A helical minibinder against an Fe-S oxidoreductase

The binder covered a largely nonpolar surface on an Fe-S oxidoreductase from an unclassified Planctomycetota bacterium. There, the end of a helix bearing an arginine and two phenylalanines lay beside loops rich in glycine and proline. All structures and outcomes described here were computed, and none rests on a binding measurement.

The target sequence, possibly one domain of the protein: MAGRRSQEDYRREPPWYEDGLRFTCTQCCQCCTGPPGYVWLSSGELGRIARFFGLSPAAFARQYCREVGRRVSLKEQTNGDCVLLTPAGCGVYPVRPAQCRTFPFWRDNIRSRQSWEAAAERCPGIGRGRLYAWQEIERIAAERWYT

The starting binder, of 75 residues: MITYDDVINEFPSKQIRRILAAQAILLRVQPGMSEEELLRRLLDRLESYPEYFGDSPENRELVERIIAELREALQ

Structure prediction before any mutation:
Amino acid sequence: MAGRRSQEDYRREPPWYEDGLRFTCTQCCQCCTGPPGYVWLSSGELGRIARFFGLSPAAFARQYCREVGRRVSLKEQTNGDCVLLTPAGCGVYPVRPAQCRTFPFWRDNIRSRQSWEAAAERCPGIGRGRLYAWQEIERIAAERWYT
Amino acid sequence: MITYDDVINEFPSKQIRRILAAQAILLRVQPGMSEEELLRRLLDRLESYPEYFGDSPENRELVERIIAELREALQ
């Protein structure tokens, strides 16, 4: 019933990043800009961010979120930037959504060395900072961003 | 009365100062947001996220001093 690939996981070769990858967030905020997309929020995340503002979850959702089917996403500004992005940076950085917190260790970015290098073109923190062991990277990449 | 900007400038970390400034930008657009309320929310953040703001013995001492200052100013 799980649909998981557990047997394949037991026999798979080490990932291309088996020696680890370096990263530190420089808070350049490029990941908060660009074409509109979704920043998914779980109910727990929405509640924590609302508390950060001193708003009820309902008030926060009305002001900063939009419903997309059964999911909730942060809104965007008119220019496509995240609604929580300011000239000084992300206004909720310590409690940012898991999607934002787990960047750059998303499956699409770590799929190959080429994907990782492409991410590095837009993120100056890739290749700098502490070394993340591959087991840690896999745990981060497995984190789900919503419920 | 002490201001939000006065307090955040006590932090030596540029990253922390930027985060706290960004938070004030988002909060100031709320209707009726006073300087006193900004300070009350700053106090709540410092008390709620101690490991983020006080990640060393020196920073813990600084955060505790700022919390005491805020509590005294806000009664």
């Amino acid at each position: 019933m799980a649909g998981r690939r557990s047997q394949e996981d037991y026999r798979r070769e080490p990932p291309w990043y088996e020696d680890g990858l370096r990263f530190t967030c420089t808070q350049c905020c490029q990941c908060c800009t660009g074409p509109p997309g979704y920043v998914w929020l779980s109910s727990g995340e929405l509640g924590r961010i609302a508390r950060f503002f001193g708003l009820s979850p309902a008030a926060f959702a009305r002001q900063y979120c939009r419903e997309v089917g059964r999911r909730v996403s942060l809104k965007e500004q008119t220019n496509g930037d995240c609604v929580l992005l300011t000239p000084a940076g992300c206004g909720v950085y310590p409690v940012r959504p898991a999607q934002c917190r787990t960047f750059p260790f998303w499956r699409d970015n770590i799929r190959s060395r080429q994907s990782w290098e492409a991410a590095a073109e837009r993120c100056p923190g890739i290749g700098r900072g502490r070394l993340y062991a591959w087991q840690e990277i896999e745990r981060i990449a497995a984190e789900r961003w919503y419920t | 009365m002490i201001t939000y900007d006065d307090v955040i400038n006590e932090f030596p970390s540029k990253q922390i100062r930027r985060i706290l400034a960004a938070q004030a930008i988002l909060l100031r657009v709320q209707p009726g947001m006073s300087e006193e309320e900004l300070l009350r929310r700053l106090l709540d953040r410092l008390e709620s996220y101690p490991e983020y703001f006080g990640d060393s013995p020196e920073n813990r001492e600084l955060v505790e001093r700022i919390i005491a200052e805020l509590r005294e100013a806000l009664q």

The binder's second helix lay across the target's loops, with Leu26 against target Phe53, Leu84, Thr86 and Gly91. Its third helix and the following loop faced target Arg51, Phe52, Pro94 and Val95. Each variant was made from the best design so far, called the parent, and compared with it.

For Val29Pro+Arg41Ile, the predicted direction of binding was downward. Binder Arg41 had hydrogen-bonded to the backbone of target Phe53, whereas isoleucine only rested against target Gly54. Val29, at the end of the second helix, had grazed target Tyr64, and proline made no steady contact. Either the lost bond or a proline-distorted helix could have been responsible.

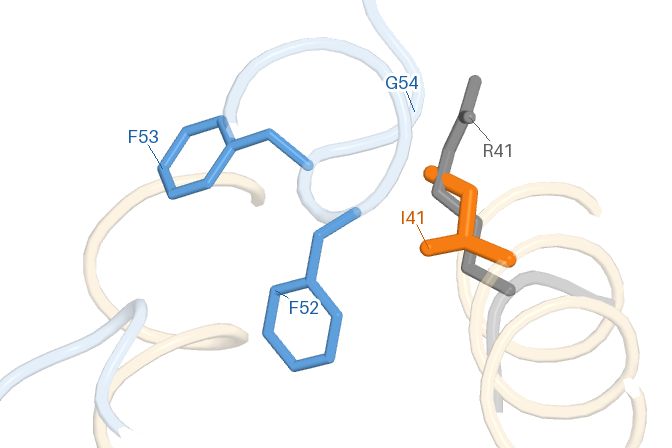
Arg41Ile beside target Phe52, Phe53 and Gly54, with the old side chain gray, the new one orange and the target's residues blue. Here and below, any dashes link polar atoms that lie close in one sampled model; the text goes by what most predictions agree on, which may be fewer bonds.

The Gln23Arg+Gln30Arg variant was predicted to fall far short of the parent. Binder Gln23 had lain against target Phe52 and Gly91, and Gln30, in the loop after the second helix, had hydrogen-bonded to target Tyr64. The variant could not be placed reliably on the target. Added positive charge may have suited this nonpolar patch poorly, but neither arginine was tested alone.

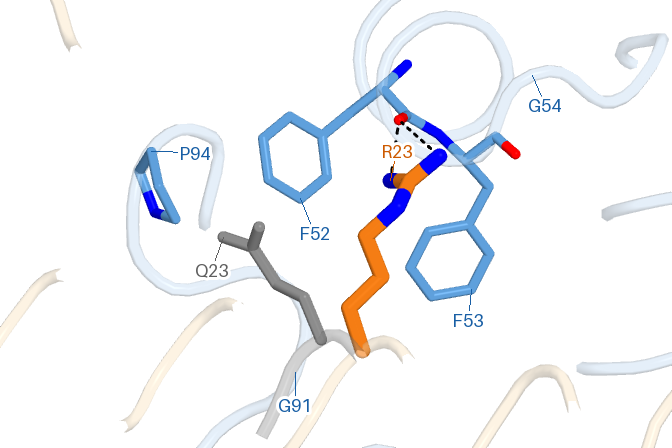
Gln23Arg with target Phe52, Phe53, Gly91 and Pro94.

Ser48Gln+Tyr52His was expected to make binding neither stronger nor weaker. Histidine, in the binder's loop, leaned on target Pro94 as tyrosine had, suggesting that either ring could serve. Gln48 only brushed target Arg51, to which serine had hydrogen-bonded, and binder Asp44 lost its salt bridge to that arginine, while binder Arg18 gained contact with target Ala88. The starting design remained the parent.

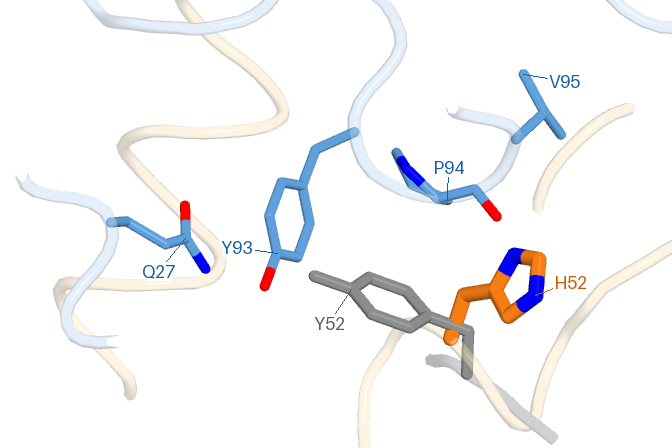
Tyr52His with target Tyr93, Pro94 and Val95.

Val7Lys+Gln23Tyr+Ile25Gln+Val29Arg strengthened the modelled interaction. On the binder's second helix, Tyr23 stayed against target Phe52 and added a hydrogen bond to its backbone. Where Ile25 had simply touched target Thr86, glutamine hydrogen-bonded to it and to the backbone of target Ala88. Binder Arg29 reached the backbone of target Val83 and Leu85, while position 7 stayed outside the interface. Pairing with exposed backbone plausibly helped, although the credit could not be divided. This variant became the parent.

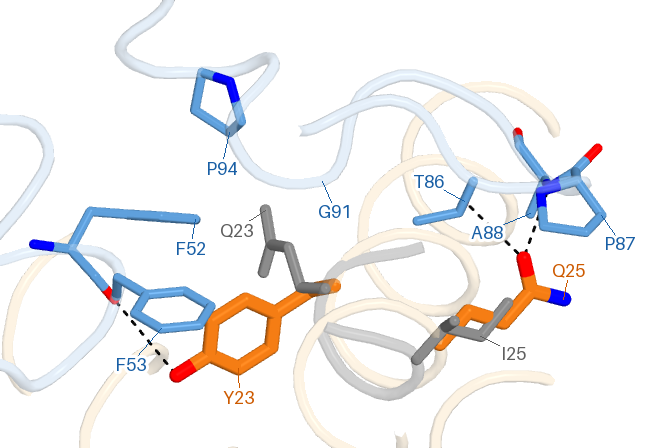
Ile25Gln and Gln23Tyr with target Phe52, Thr86, Pro87 and Ala88.

With Gln30Leu+Arg45Tyr, predicted binding moved upward. Leu30 kept the glutamine's contact with target Phe53 and extended it to target Leu55. On the binder's third helix, Tyr45 gave up the arginine's hydrogen bond to the backbone of target Phe52 but lay against both that residue and target Pro94. Together the mutations probably buried more nonpolar surface, and both were carried forward.

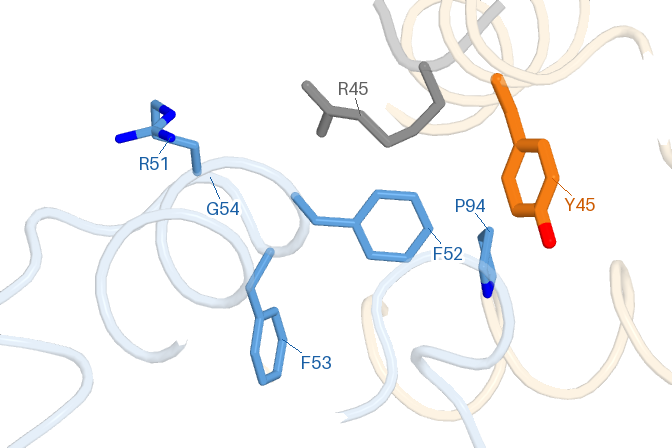
Arg45Tyr with target Phe52, Phe53 and Pro94.

The Gln15Leu+Ala21Ile+Leu26Ile+Arg41Met variant greatly underperformed the parent in predicted binding. In the parent, binder Gln15 had touched target Gln27, Ala21 had skimmed target Ala88, Leu26 had nestled among target Phe53, Leu84 and Gly91, and Arg41 had bonded to the Phe53 backbone. No dependable binding mode emerged, so the cause stayed unresolved, though methionine could not have replaced the arginine as a hydrogen-bond donor.

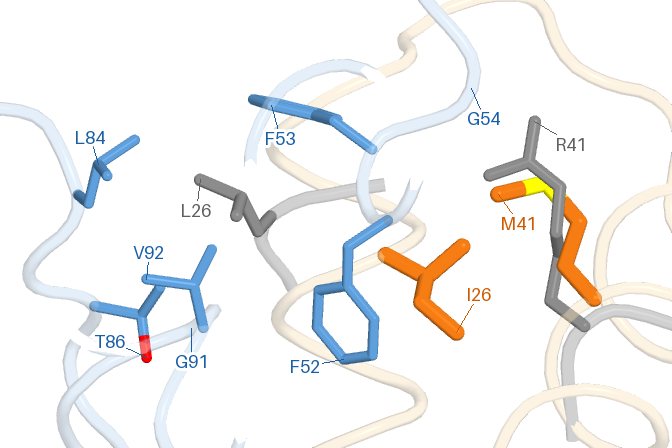
Arg41Met and Leu26Ile, laid onto the parent's pose, with target Phe53, Gly54, Leu84 and Gly91.

Tyr4Glu+Glu35Arg was expected to make binding much weaker. Neither position, on the binder's first and third helices respectively, touched the target steadily before or after. Yet binder Tyr49 lost target Pro94 and Val95, and binder Tyr52 lost target Tyr93. The contacts did not explain why, although a disturbance of the binder's own fold was possible.

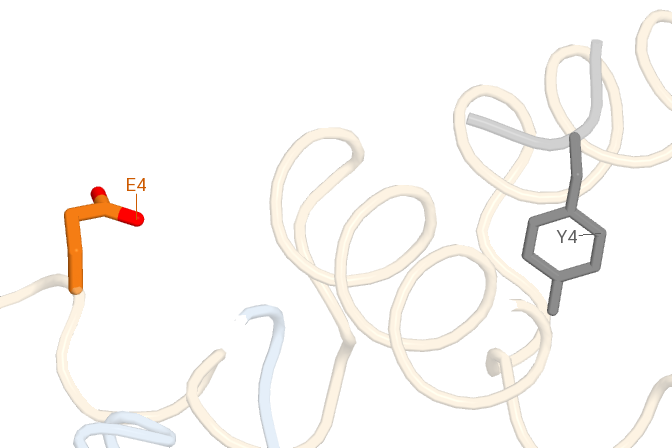
Tyr4Glu, with the parent laid onto the variant's pose and no target residue near enough to be drawn.

Leu26Met weakened the predicted interaction. Methionine retained the leucine's contacts with target Phe53, Leu84 and Gly91 and also reached target Thr86, so lost contacts were not the explanation. Branched leucine may have fitted this hollow more snugly than a flexible, unbranched chain.

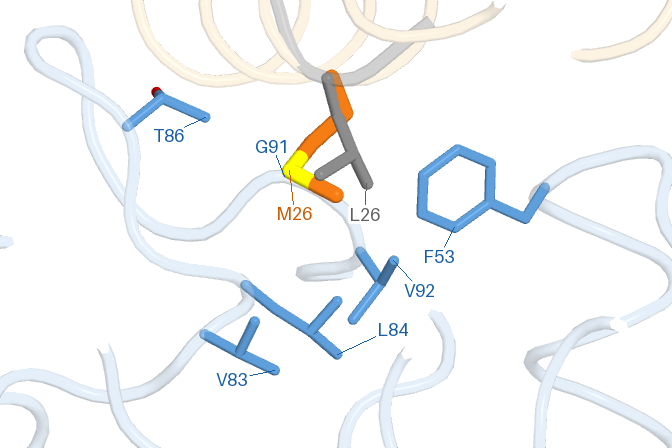
Leu26Met with target Phe53, Leu84, Thr86 and Gly91.

For Arg41His, the computed trend in binding was steeply downward. The binder's arginine had hydrogen-bonded to the backbone of target Phe53, whereas histidine merely skimmed target Phe52, Phe53 and Gly54. Carbonyl groups at the end of a helix welcome a positively charged donor, and histidine, shorter and mostly neutral, was probably a poor substitute. Isoleucine and methionine, tried earlier, could not have filled that role either.

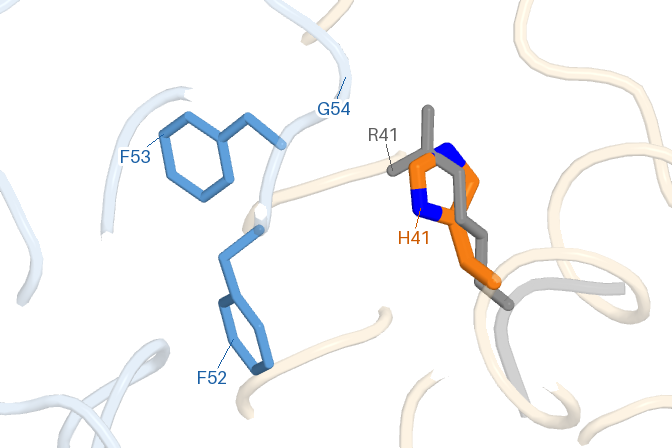
Arg41His with target Phe52, Phe53 and Gly54.

The Tyr23Val variant trailed the parent in modelled binding. Valine still touched target Phe52 but could not hydrogen-bond to its backbone, and binder Tyr45 took up such a bond instead. Binder Arg29 also lost its bonds to target Val83 and Leu85. Made alone, this mutation suggested that the tyrosine's size, its hydroxyl or both mattered at position 23.

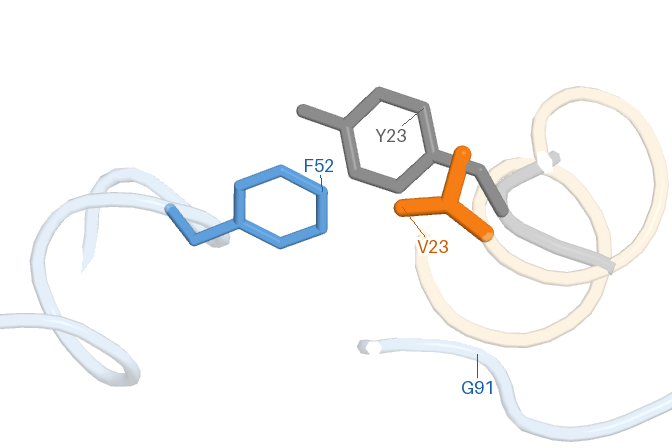
Tyr23Val with target Phe52 and Gly91.

Tyr49Phe was predicted to make binding stronger. In the loop after the binder's third helix, phenylalanine met the same target residues as tyrosine: Phe52, Pro94 and Val95. Removing the hydroxyl may have spared the cost of burying a polar group among them. Binder Asp44 regained its salt bridge to target Arg51, and binder Arg41 moved its backbone hydrogen bond from target Phe53 to Arg51, while binder Leu30 lost target Leu55. This variant became the parent.

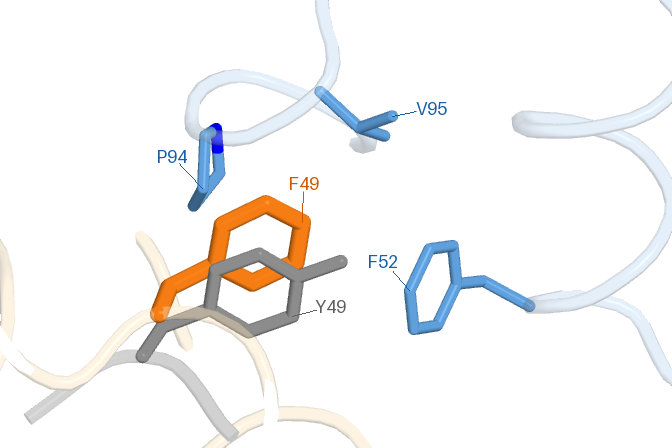
Tyr49Phe with target Phe52, Pro94 and Val95.

Leu30Tyr+Ser48Ile severely weakened the computed interaction. Binder Leu30 had rested on target Phe53 and Ser48 on target Phe52, but the variant's position on the target was too uncertain to assign new contacts. Both replacements were bulkier, so crowding at either phenylalanine was a possible cause.

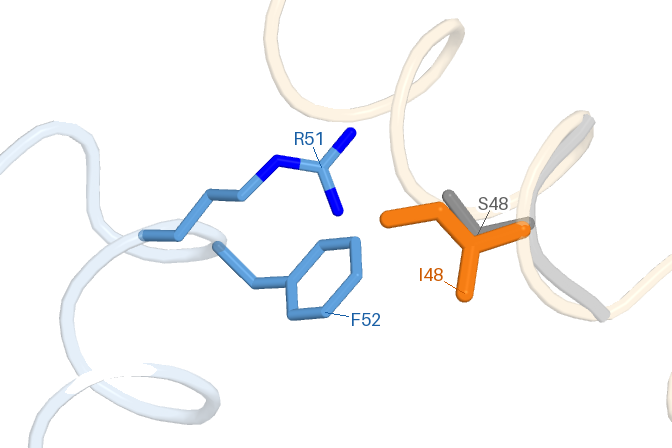
Ser48Ile, laid onto the parent's pose, with target Arg51 and Phe52.

With Gln25Phe+Leu26Ala, predicted binding dropped sharply. Binder Phe25 spread over target Thr86, Pro87 and Ala88 but could not form the glutamine's hydrogen bonds. Ala26 reached only target Phe53, abandoning the leucine's contacts with Leu84, Thr86 and Gly91. An underfilled hollow and unpaired polar groups may both have contributed.

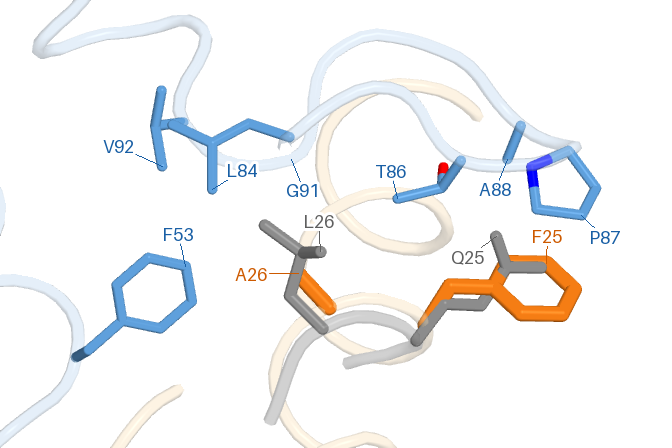
Leu26Ala and Gln25Phe with target Phe53, Leu84, Thr86, Ala88 and Gly91.

The Tyr52Asp variant was predicted to bind less well than the parent. The binder's tyrosine had lain on target Tyr93 and Pro94 and hydrogen-bonded to target Arg96. Aspartate instead touched target Arg48 and formed a salt bridge with target Arg51, in a shifted pose where binder Tyr23 and Arg41 lost their backbone hydrogen bonds. The new charge pair apparently did not repay these losses.

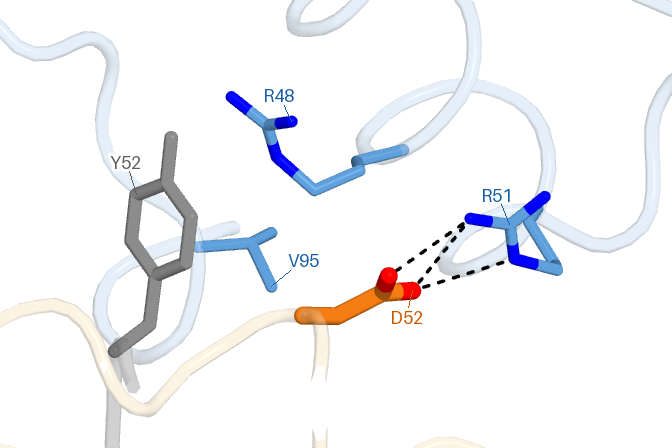
Tyr52Asp, with the parent laid onto the variant's pose, beside target Arg48, Arg51 and Val95.

The predicted effect of Phe11Tyr+Leu38Ile+Asp44Glu+Ser48Thr was far weaker binding. Binder positions 11 and 38 stayed clear of the target. Asp44 had paired with target Arg51 and, like Ser48, touched target Phe52, but neither replacement held a steady contact. Binder Arg41 also lost its bond to the Arg51 backbone. Each mutation was conservative, yet together they seemed to loosen the third helix from the target.

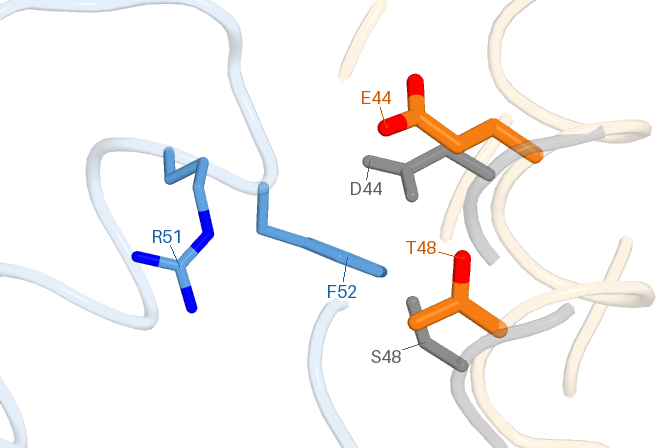
Asp44Glu and Ser48Thr with target Arg51 and Phe52.

Gln25Ile+Leu26Met+Leu27Tyr+Tyr52Val greatly weakened the modelled interaction. On the binder's second helix, Met26 added contact with target Tyr64, and Tyr27 settled on target Phe53, which leucine had only brushed. However, Ile25 lacked the hydrogen bonds to target Thr86 and Ala88, binder Val52 kept only target Pro94, and binder Asp44 lost its salt bridge. Extra nonpolar contact apparently did not compensate, and Leu26Met had already been unfavorable alone.

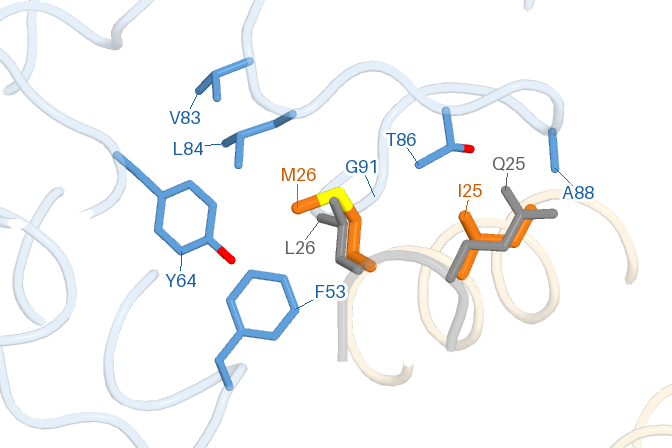
Leu26Met and Gln25Ile with target Phe53, Tyr64, Leu84, Thr86 and Ala88.

For Tyr23Met+Phe49Tyr, computed binding went far downward. Binder Met23 touched target Phe52 and Pro94 but lacked the tyrosine's backbone hydrogen bond. The pose shifted, and binder Tyr49 lay against target Arg48, away from the phenylalanine's site on Phe52, Pro94 and Val95. This agreed with the earlier single mutations, which had favored tyrosine at 23 and phenylalanine at 49.

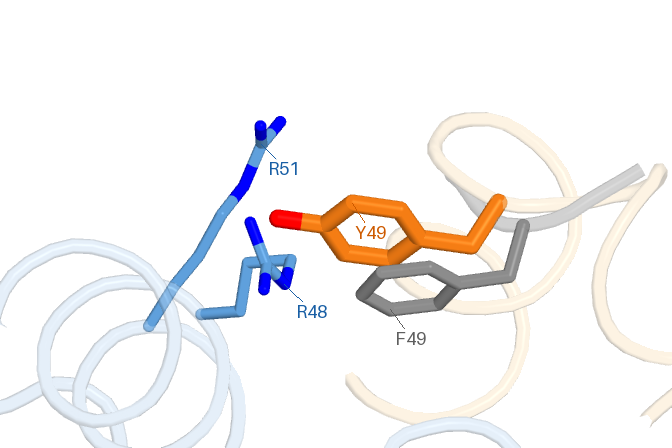
Phe49Tyr, with the parent laid onto the variant's pose, beside target Arg48 and Arg51.

The Phe49Met+Tyr52Arg variant underperformed the parent in predicted binding. Binder Met49 kept target Phe52 and Pro94 but not Val95. Binder Arg52 touched Pro94 and bonded to its backbone, giving up target Tyr93 and Arg96, and binder Asp44 lost its salt bridge. Flexible chains may have covered this patch less well than rings.

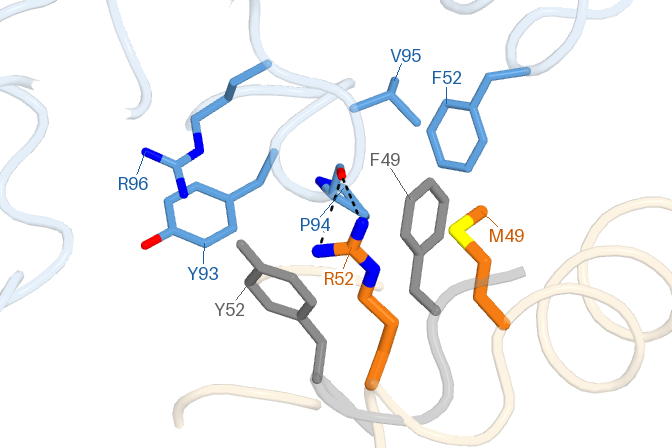
Phe49Met and Tyr52Arg with target Phe52, Tyr93, Pro94, Val95 and Arg96.

The best design overall was the Tyr49Phe variant, carrying Val7Lys+Gln23Tyr+Ile25Gln+Val29Arg+Gln30Leu+Arg45Tyr+Tyr49Phe relative to the start. It was predicted to bind far better than the starting design, with a confidently modelled interface.

Its sequence: MITYDDKINEFPSKQIRRILAAYAQLLRRLPGMSEEELLRRLLDYLESFPEYFGDSPENRELVERIIAELREALQ

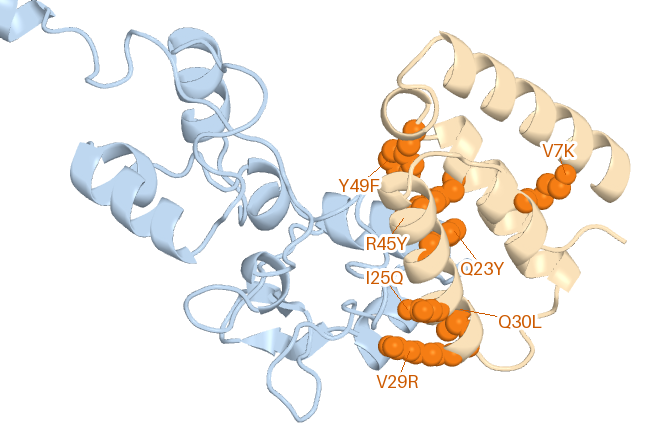
The final complex, with the target pale blue, the binder pale orange and the side chains that differ from the start as orange spheres.

The predictions favored a nonpolar center edged with hydrogen bonds. On the binder, that meant leucine at 26 in the hollow beside target Phe53 and Leu84, phenylalanine at 49 against target Phe52, Pro94 and Val95, and a ring at 52 on Pro94. Tyrosine at 23 and arginine at 41 were the preferred donors to the backbone at the end of the target's helix. Other choices had support only from combined mutations: glutamine at 25 for target Thr86 and Ala88, leucine at 30 for target Phe53, tyrosine at 45 for target Phe52 and Pro94, and aspartate at 44 with serine at 48 beside target Arg51 and Phe52.

The predictions disfavored methionine at binder position 26, histidine at 41, valine at 23, a hydroxyl on the ring at 49 and aspartate at 52. More tentatively, they argued against adding arginines at 23 and 30, enlarging 30 and 48 together, and assuming that positions away from the interface were free to change.